Side-chain changes in an antibody Fv against a Nitrosomonadaceae phosphatase-like domain

The starting design is an antibody Fv that sits across several loops and a neighbouring helix of its target, a beta-lactamase hydrolase-like, phosphatase-like domain-containing protein from Nitrosomonadaceae. All structures and binding outcomes here are computed predictions, and none comes from an experiment.

Target sequence: MPMKPLTRLDANFSASPQIDAEDLPDIKAAGFRSVICNRPDSEDGGTHADHHLLEEAAKKLGLEFAYLPIVPGQINATNIASFKTIVANLPAPTVGYCRLGIRSKTLYERSR

Starting design: VH: QVQLQESGPGLVKPSETLSLTCTVSGFLVDKYNWHWVRQAPGKGLEWLGVIEVGGTTYYNTPFTSRLTISVDTSKNQFSLKLSSVTAADTAVYYCARLGEDGDHHWGQGTLVTVSS VL: EIVLTQSPDFQSVTPKEKVTITCRASQSVDALLHWYQQKPDQSPKLLIKHASTLESGIPSRFSGSGSGTDFTLTINSLEAEDAATYYCQQNLLNGVTFGQGTKLEIK

The two are predicted to dock like this:
Amino acid sequence: MPMKPLTRLDANFSASPQIDAEDLPDIKAAGFRSVICNRPDSEDGGTHADHHLLEEAAKKLGLEFAYLPIVPGQINATNIASFKTIVANLPAPTVGYCRLGIRSKTLYERSR
Amino acid sequence: QVQLQESGPGLVKPSETLSLTCTVSGFLVDKYNWHWVRQAPGKGLEWLGVIEVGGTTYYNTPFTSRLTISVDTSKNQFSLKLSSVTAADTAVYYCARLGEDGDHHWGQGTLVTVSS
Amino acid sequence: EIVLTQSPDFQSVTPKEKVTITCRASQSVDALLHWYQQKPDQSPKLLIKHASTLESGIPSRFSGSGSGTDFTLTINSLEAEDAATYYCQQNLLNGVTFGQGTKLEIK
Repeated sequence: MPMKPLTRLDANFSASPQIDAEDLPDIKAAGFRSVICNRPDSEDGGTHADHHLLEEAAKKLGLEFAYLPIVPGQINATNIASFKTIVANLPAPTVGYCRLGIRSKTLYERSR
Repeated sequence: QVQLQESGPGLVKPSETLSLTCTVSGFLVDKYNWHWVRQAPGKGLEWLGVIEVGGTTYYNTPFTSRLTISVDTSKNQFSLKLSSVTAADTAVYYCARLGEDGDHHWGQGTLVTVSS
Repeated sequence: EIVLTQSPDFQSVTPKEKVTITCRASQSVDALLHWYQQKPDQSPKLLIKHASTLESGIPSRFSGSGSGTDFTLTINSLEAEDAATYYCQQNLLNGVTFGQGTKLEIK
């Protein structure tokens, strides 16, 4: 299946809307080495894939996975710094995701 | 059917603590993020803060020293306490769910007057 | 700190006219900009989410556009019931911010 369109920010990072486990093989094949989830598992009453499901599937493909949940509207200096540290310790290139990709994009843009 | 309903005293004396409760039906209070917004008579909307799933709070900067938002899961309610009130805190207070998905729900609002 | 500045603060309008209200953000909020309508003694009512998506049940004469810092709410043919105060709101950075409001009255 074709991979979902990603927003490429630079050679090291792309942002995506919500990822499903079925997307991870294409993400791996595209050369990504890690994933960061910025969407809380509880968001929208938990109607989306839980990050543990994605982490499990990522491990099977050899992708590193990090979870840094950011509630909509709550991007601030503290969680930008946390995001920067986590991504710096992930093998590049990284895809970050949330509901629409906007939180992951903003976190990266503000952290570089 | 989701409903949010504010309750609490409509009159609070200066220097005392304004205390309001929002009763939630249709959602479990510990599964969503909950906001307080106020509006002084004839003025615009002013965001006060949010309590997130898990209990983390974020408050608008002018209120960080005076505002407490909390959740009571046994009653399916969340609450606002604003200490050291003055006449400037007279407003209609709204509780709200302001989801990124566009699932926005507002209470009817309750007027709180700060007066001797 | 994010500031949302609306223009105009007030407008007196004739029914059937096209009305345009702008919202400028002091920093980019991407597409996380929403529009509310508030009538006297009522709670705010969501009109437009994510800059341009019409909320269910809102008449098609309302539309929104923009991304980043500059956003527009348009009412293509004003009706008398559209007399209200309109607010933009962001929820990307440092919590929630509202614009100061735009009051529309019927001439």

Numbering runs sequentially along each chain, and binder residues are marked heavy or light. The heavy chain meets the target loops at Ser42 to Gly45 and Val71 to Gln74, while its CDR-H3 brings acidic side chains up to target Arg99 and Arg103. The light chain lies along the target helix from Ile102 to Arg110, and its CDR-L3 backbone pairs with that of target Gly73 and Ile75. Each mutant is built on and compared with the template, the best design so far.

The first mutant combines light p.Asn94Leu and light p.Gly95Pro, and predicted affinity falls sharply. In the template, both CDR-L3 residues hydrogen-bond through their backbones to target Gly73, and light Asn94 also to target Ile75. The mutant has no reliable modelled pose, so neither change can be singled out.

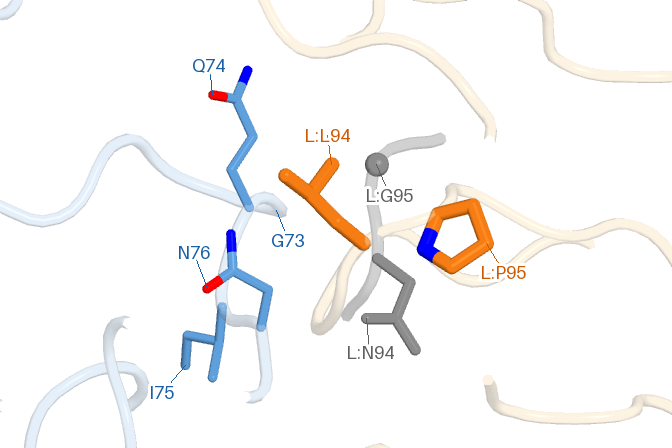
Light p.Asn94Leu and p.Gly95Pro beside target Gly73 to Asn76, with old side chains in gray, new ones in orange and target residues in blue. Throughout, dashed lines are the polar contacts of just the one model drawn; some don't hold up in repeat predictions, and the text doesn't count them.

Pairing heavy p.Asn33Asp with light p.Gly95Pro greatly reduces predicted binding. Heavy Asn33, in CDR-H1, only grazes target Val71, and the mutant cannot be placed with confidence. A charge beside that nonpolar side chain may be costly, but its effect cannot be separated from the proline's.

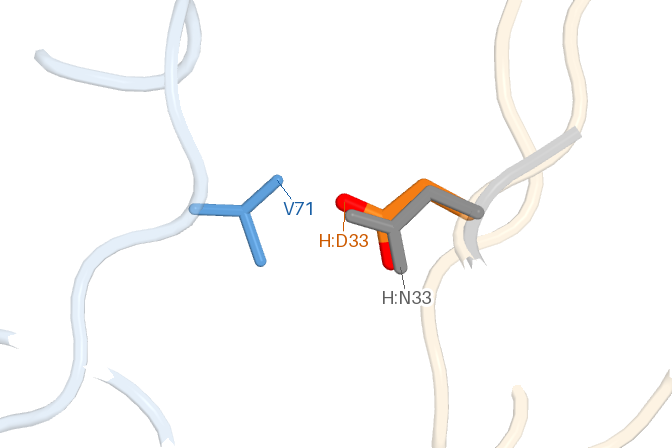
Heavy p.Asn33Asp laid onto the template's pose, near target Val71.

With heavy p.Asn33Asp and light p.Leu93Asp, the Fv is predicted to bind far more weakly. Light Leu93 of CDR-L3 rests against target Ile75 and Arg110 in the template. Aspartate offers little nonpolar surface for the isoleucine, a possible cost, although the new pose is too uncertain to confirm it.

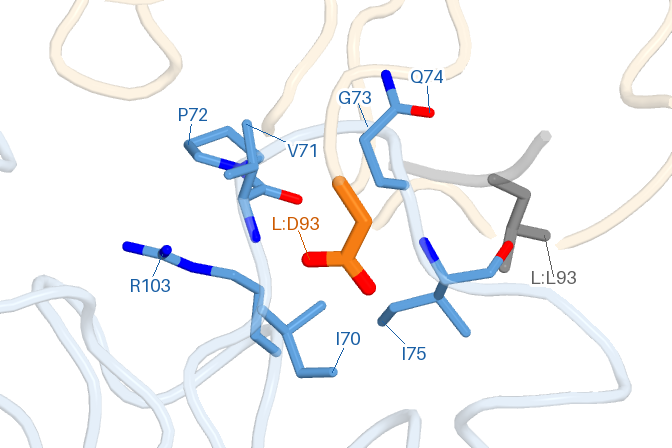
Light p.Leu93Asp laid onto the template's pose, with target Ile70 to Ile75 and Arg103.

Next come heavy p.Glu100Tyr and light p.Leu93Tyr, and predicted affinity falls steeply. Heavy Glu100 in CDR-H3 touches target Pro72 and forms a salt bridge with target Arg103, which tyrosine cannot do. The ring at light 93 may also crowd target Ile75, but no dependable pose emerges to show this.

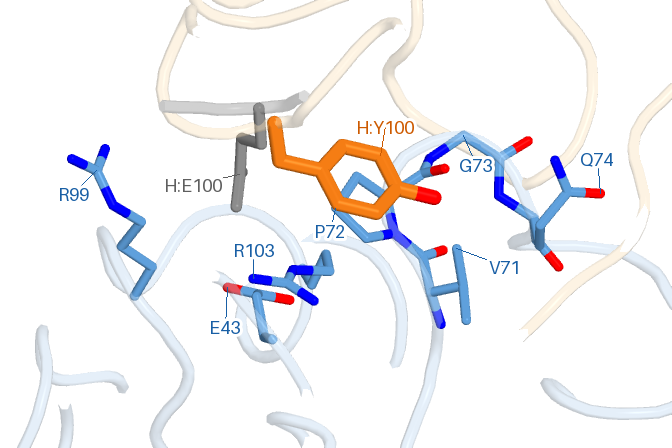
Heavy p.Glu100Tyr overlaid on the template's pose, among target Glu43, Pro72, Arg99 and Arg103.

The single change heavy p.Glu52Tyr greatly improves predicted binding. The CDR-H2 glutamate lies against target Val71. Tyrosine keeps that contact, reaches target Gln74 and hydrogen-bonds to the backbone of target Pro72. Elsewhere, heavy Lys31 settles against target Gly45, and light Asn91 loses its backbone bond to target Gly73. Removing a charge from beside the valine may matter as much as any added contact. This mutant becomes the template.

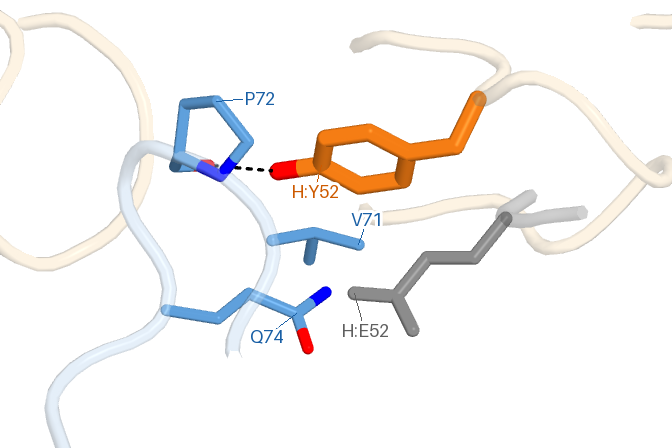
Heavy p.Glu52Tyr with target Val71, Pro72 and Gln74.

Heavy p.Asp101Glu together with light p.Asp30Ser leaves predicted binding much reduced. In the template, heavy Asp101 of CDR-H3 sits near the like charge of target Asp44, while light Asp30 of CDR-L1 touches target Ile102 and forms a salt bridge with target Lys105. Serine gives up that charge pairing, a plausible cost, though the mutant's placement is unresolved.

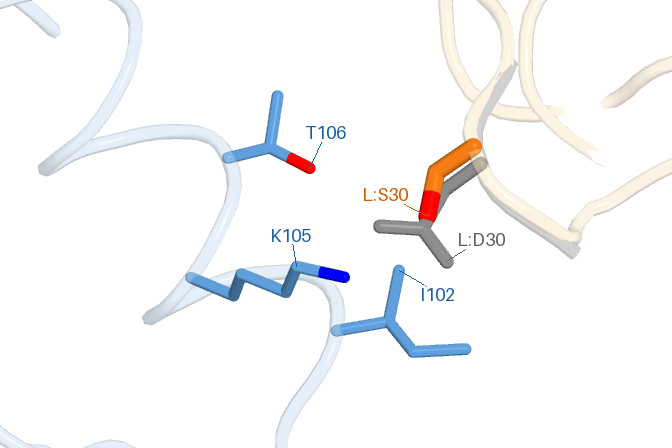
Light p.Asp30Ser overlaid on the template's pose, by target Ile102, Lys105 and Thr106.

When heavy p.Asp101Glu is paired instead with heavy p.Tyr58Asn, predicted affinity falls a long way. The longer heavy Glu101 gains a salt bridge to target Arg99, but heavy Glu100 loses its own to that arginine. Heavy 58, in CDR-H2, gives up a faint contact with target Gln74, and heavy Tyr52 no longer bonds to target Pro72. A new salt bridge may thus merely displace an existing one.

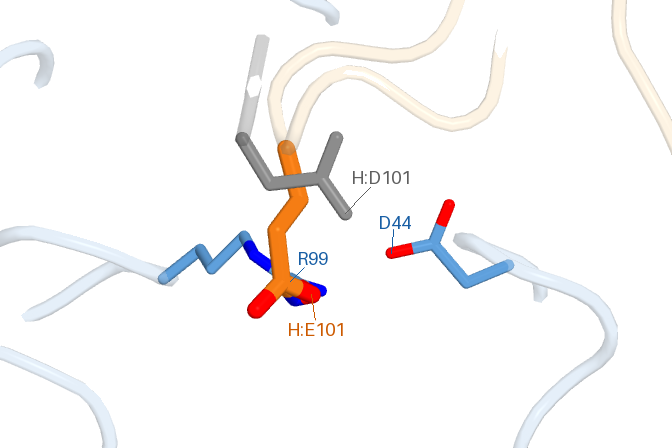
Heavy p.Asp101Glu with target Asp44 and Arg99.

The mutant carrying heavy p.Gly99Ala and light p.Ala31Ile is predicted to bind more tightly. Light Ala31 in CDR-L1 scarcely reaches target Ile102, whereas isoleucine packs against it, a good nonpolar match. Heavy 99 makes no lasting contact either way, but alanine may restrain CDR-H3, where the salt bridge to target Arg99 passes from heavy Glu100 to heavy Asp101. Either change could be responsible, and both enter the template.

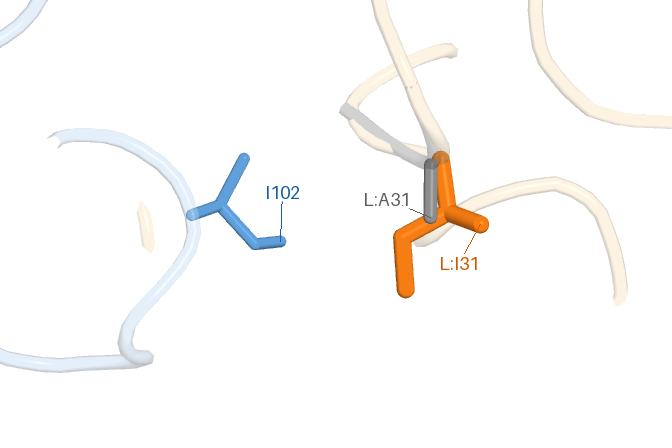
Light p.Ala31Ile beside target Ile102.

Heavy p.Tyr32Phe and heavy p.Tyr52Phe each remove a hydroxyl, and predicted binding is reduced. The CDR-H1 ring at heavy 32 still lies against target Asp44, and the ring at heavy 52 against target Val71 and Gln74. The hydrogen bond to target Pro72 is gone, which may contribute, but the hydroxyl at heavy 32 could matter too.

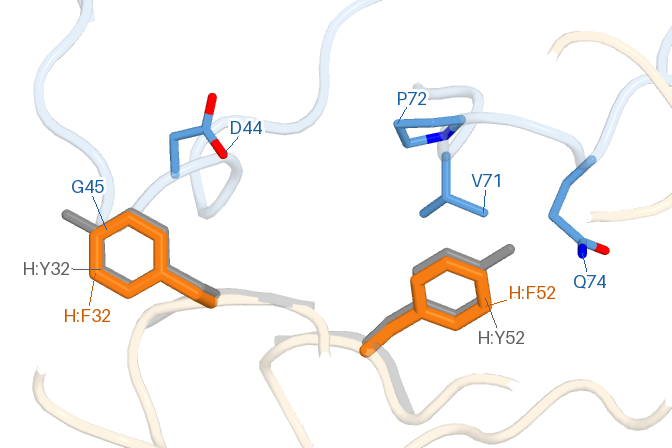
Heavy p.Tyr52Phe and p.Tyr32Phe with target Asp44, Gly45, Val71, Pro72 and Gln74.

After heavy p.Tyr58Asp and heavy p.Arg97Asn, predicted affinity falls sharply. Heavy Arg97 in CDR-H3 forms a salt bridge with target Asp44, whereas the short, neutral asparagine makes no stable contact. Heavy Tyr58 leans on target Gln74 in this template, and aspartate only brushes it. Heavy Tyr52 also loses its bond to target Pro72. Making the heavy chain more negative probably suits the target's acidic loop poorly.

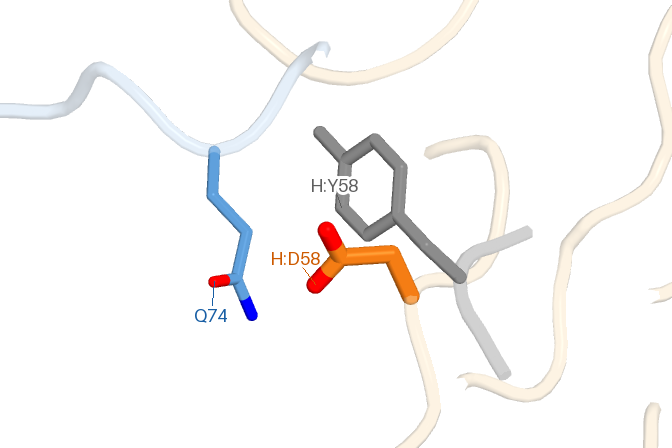
Heavy p.Tyr58Asp beside target Gln74.

With heavy p.Val53Pro and light p.Gly95Pro, predicted affinity rises. The contacts do not explain it. Heavy 53 in CDR-H2 leaves target Ser42, light 95 loses its backbone bond to target Gly73, and light Leu92 comes away from target Ile75, Ile102 and Thr106, while light Asn94 gains packing against target Gly73. The prolines may favor useful loop shapes, and both join the template. Light Pro95 was also in two much poorer mutants, so a paired result is weak evidence against either member.

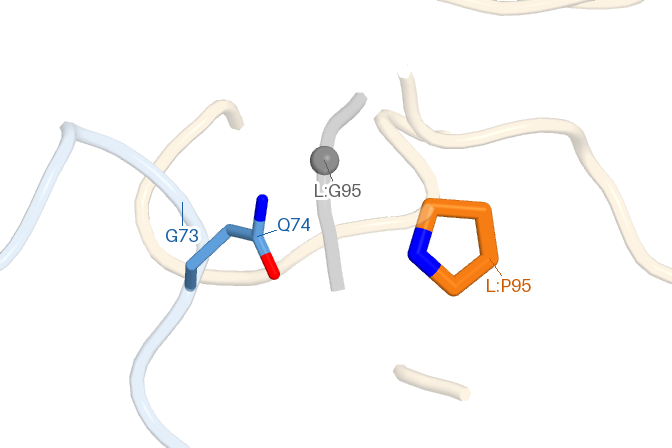
Light p.Gly95Pro with target Gly73 and Gln74.

Combining heavy p.Tyr32Phe with heavy p.Tyr52Arg strongly reduces predicted binding. Heavy Phe32 stays against target Asp44. Heavy Arg52 still covers target Val71 and Gln74 but lacks the bond to target Pro72, and its charge may be unwelcome on this partly nonpolar patch.

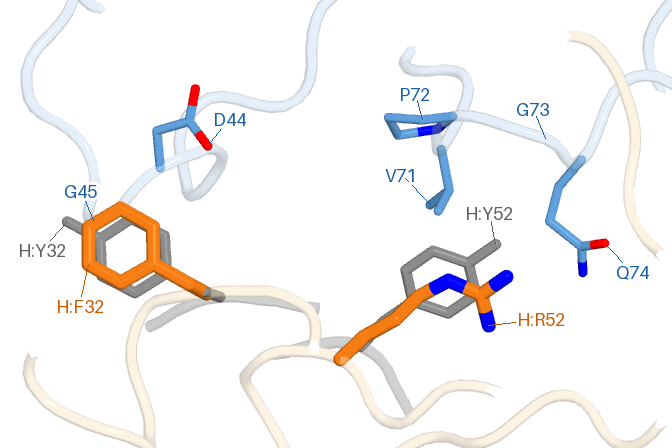
Heavy p.Tyr52Arg and p.Tyr32Phe with target Asp44, Gly45 and Val71 to Gln74.

Heavy p.Tyr52Leu and light p.Leu93His leave predicted binding essentially unchanged. Heavy Leu52 retains only target Val71, and light His93 trades packing on target Ile75 for glancing contacts around it. Heavy Tyr32, Tyr58 and Glu100 pick up target Gly45, Val71 and Pro72 respectively, perhaps compensating. The tyrosine's hydrogen bond appears dispensable here, but the template stays as it is.

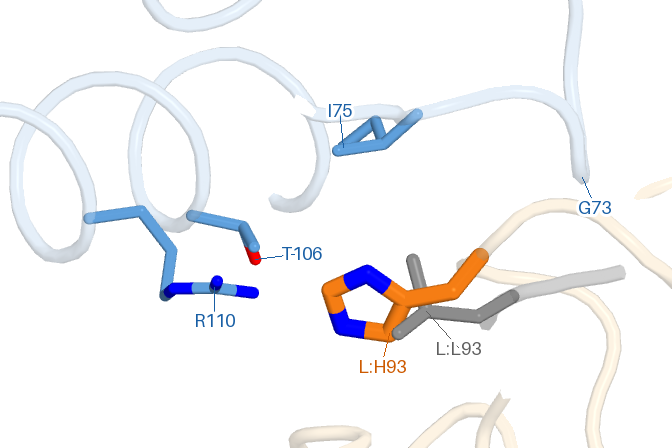
Light p.Leu93His among target Gly73, Ile75, Thr106 and Arg110.

A mutant with heavy p.Asn33Gln and heavy p.Tyr52Gln is predicted to bind about as tightly as the template, which is kept. Heavy 33 skims target Pro72 before and after. Heavy Gln52 holds target Val71 but loses the contacts with target Gln74 and Pro72, again suggesting that an uncharged side chain against the valine can be enough.

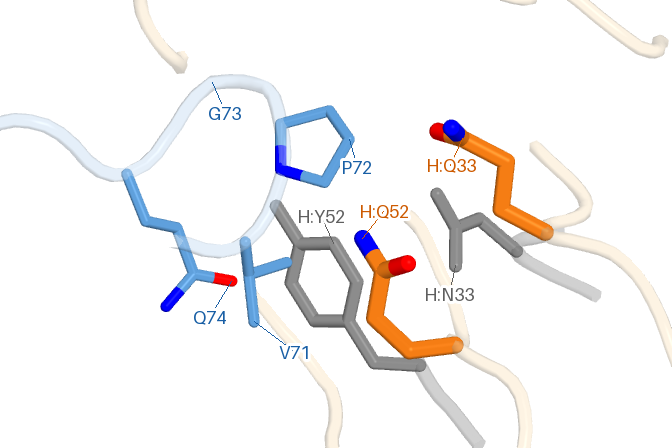
Heavy p.Tyr52Gln and p.Asn33Gln with target Val71 to Gln74.

For heavy p.Tyr52Phe with light p.Asn94Arg, predicted affinity falls steeply. Heavy Phe52 touches only target Val71, while light Arg94 preserves the backbone bond and packing with target Gly73. Similar losses at heavy 52 were tolerated with leucine and glutamine, so the contacts do not account for this drop. The arginine's bulk or charge may contribute.

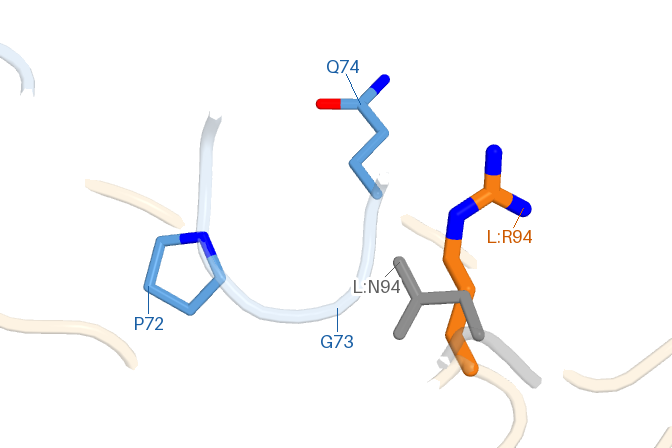
Light p.Asn94Arg beside target Pro72, Gly73 and Gln74.

On its own, light p.Leu32Tyr greatly reduces predicted binding. The CDR-L1 leucine sits against target Ile102, and tyrosine extends to target Leu100 as well. However, heavy Glu100 shifts from target Leu100 toward target Pro72 and Arg99, heavy Asp101 loses packing on target Arg99, and light Asp30 loses packing on target Lys105. The larger ring seems to gain its contact by disturbing its neighbours.

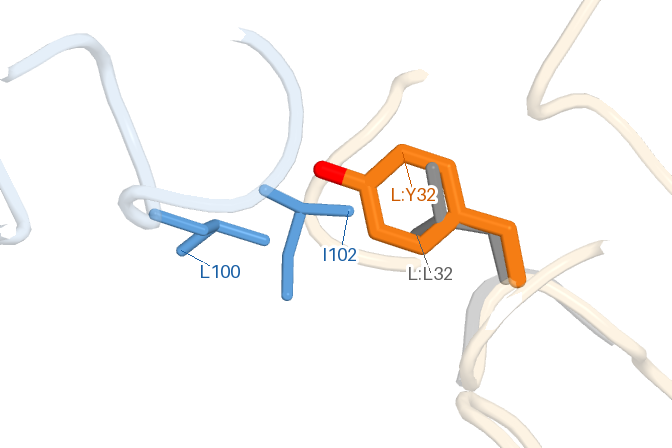
Light p.Leu32Tyr with target Leu100 and Ile102.

Heavy p.Tyr32Lys plus heavy p.Glu100Arg gives an Fv predicted to bind far more weakly, with no trustworthy pose. The lysine replaces a ring resting on target Asp44. The arginine puts a positive charge where glutamate paired with target Arg103, and repulsion there could outweigh any attraction to nearby target Glu43.

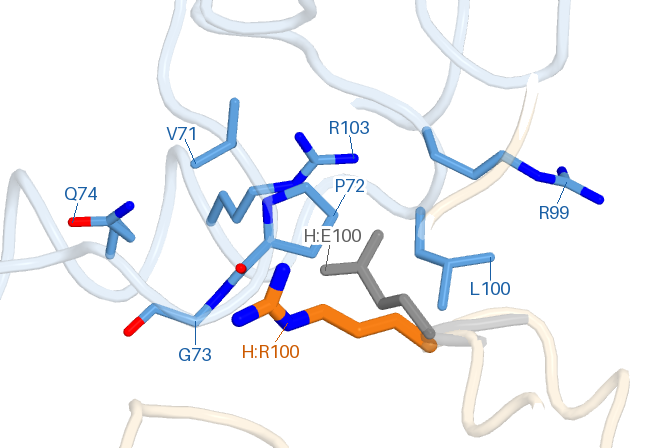
Heavy p.Glu100Arg laid onto the template's pose, near target Pro72, Arg99, Leu100 and Arg103.

With heavy p.Tyr52Arg and light p.Asn94Arg, predicted binding is severely reduced. Both template residues contact the uncharged target stretch from Val71 to Gln74, which offers arginine no acidic partner. That mismatch is a possible cause, although the mutant's pose is too uncertain to inspect.

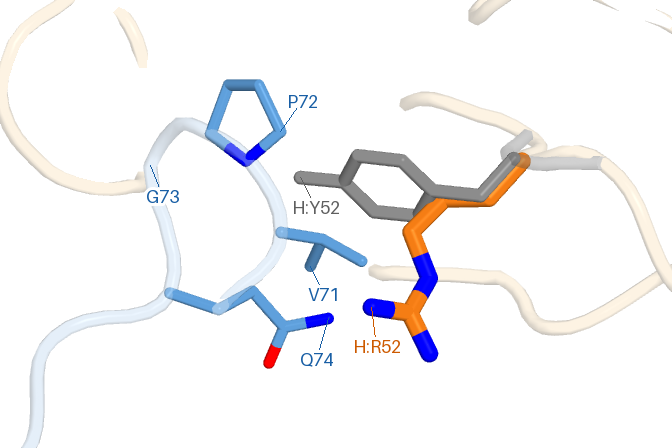
Heavy p.Tyr52Arg overlaid on the template's pose, with target Val71 to Gln74.

The best design overall carries heavy p.Glu52Tyr, p.Val53Pro and p.Gly99Ala with light p.Ala31Ile and p.Gly95Pro. It is predicted to bind far more tightly than the start, and its interface is modelled with confidence.

Final design: VH: QVQLQESGPGLVKPSETLSLTCTVSGFLVDKYNWHWVRQAPGKGLEWLGVIYPGGTTYYNTPFTSRLTISVDTSKNQFSLKLSSVTAADTAVYYCARLAEDGDHHWGQGTLVTVSS VL: EIVLTQSPDFQSVTPKEKVTITCRASQSVDILLHWYQQKPDQSPKLLIKHASTLESGIPSRFSGSGSGTDFTLTINSLEAEDAATYYCQQNLLNPVTFGQGTKLEIK

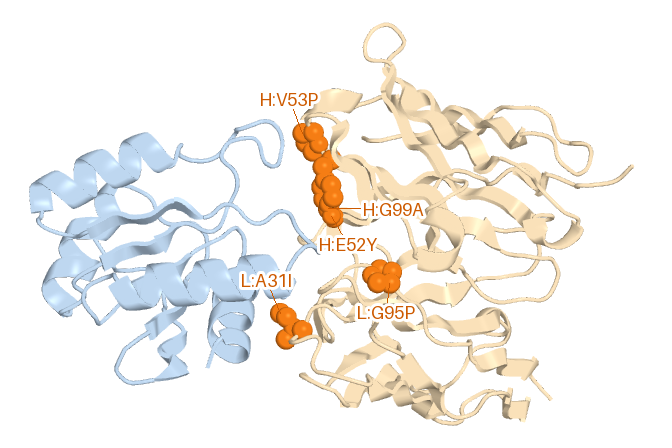
The whole final complex, with the target in pale blue, the binder in pale orange and side chains that differ from the start as orange spheres.

Against the target loop from Val71 to Ile75, the predictions favor an uncharged residue at heavy 52. Tyrosine has the clearest support, leucine and glutamine are tolerated in the pairs tried, and phenylalanine appears only in poorer mutants. Light Leu93 and the backbone of light Asn94 hold the same loop. On the helix, the predictions favor aliphatic side chains at light 31 and 32 against target Ile102 and an acid at light 30 for target Lys105, with light Gln27 and Ser28 hydrogen-bonding to target Arg110.

In CDR-H3, the favored design matches charges: heavy Arg97 with target Asp44, heavy Glu100 with target Arg103, and heavy Asp101 with target Arg99. Heavy Tyr32 and Lys31 cover target Asp44 and Gly45. Heavy Pro53, heavy Ala99 and light Pro95 may help through loop shape, though none is tested alone. The predictions argue against a charge at heavy 52 and tyrosine at light 32. On the weaker evidence of paired changes, they also discourage aspartate at heavy 33, replacing light Asn94 or heavy Tyr32 or Tyr58, and disturbing the salt bridges.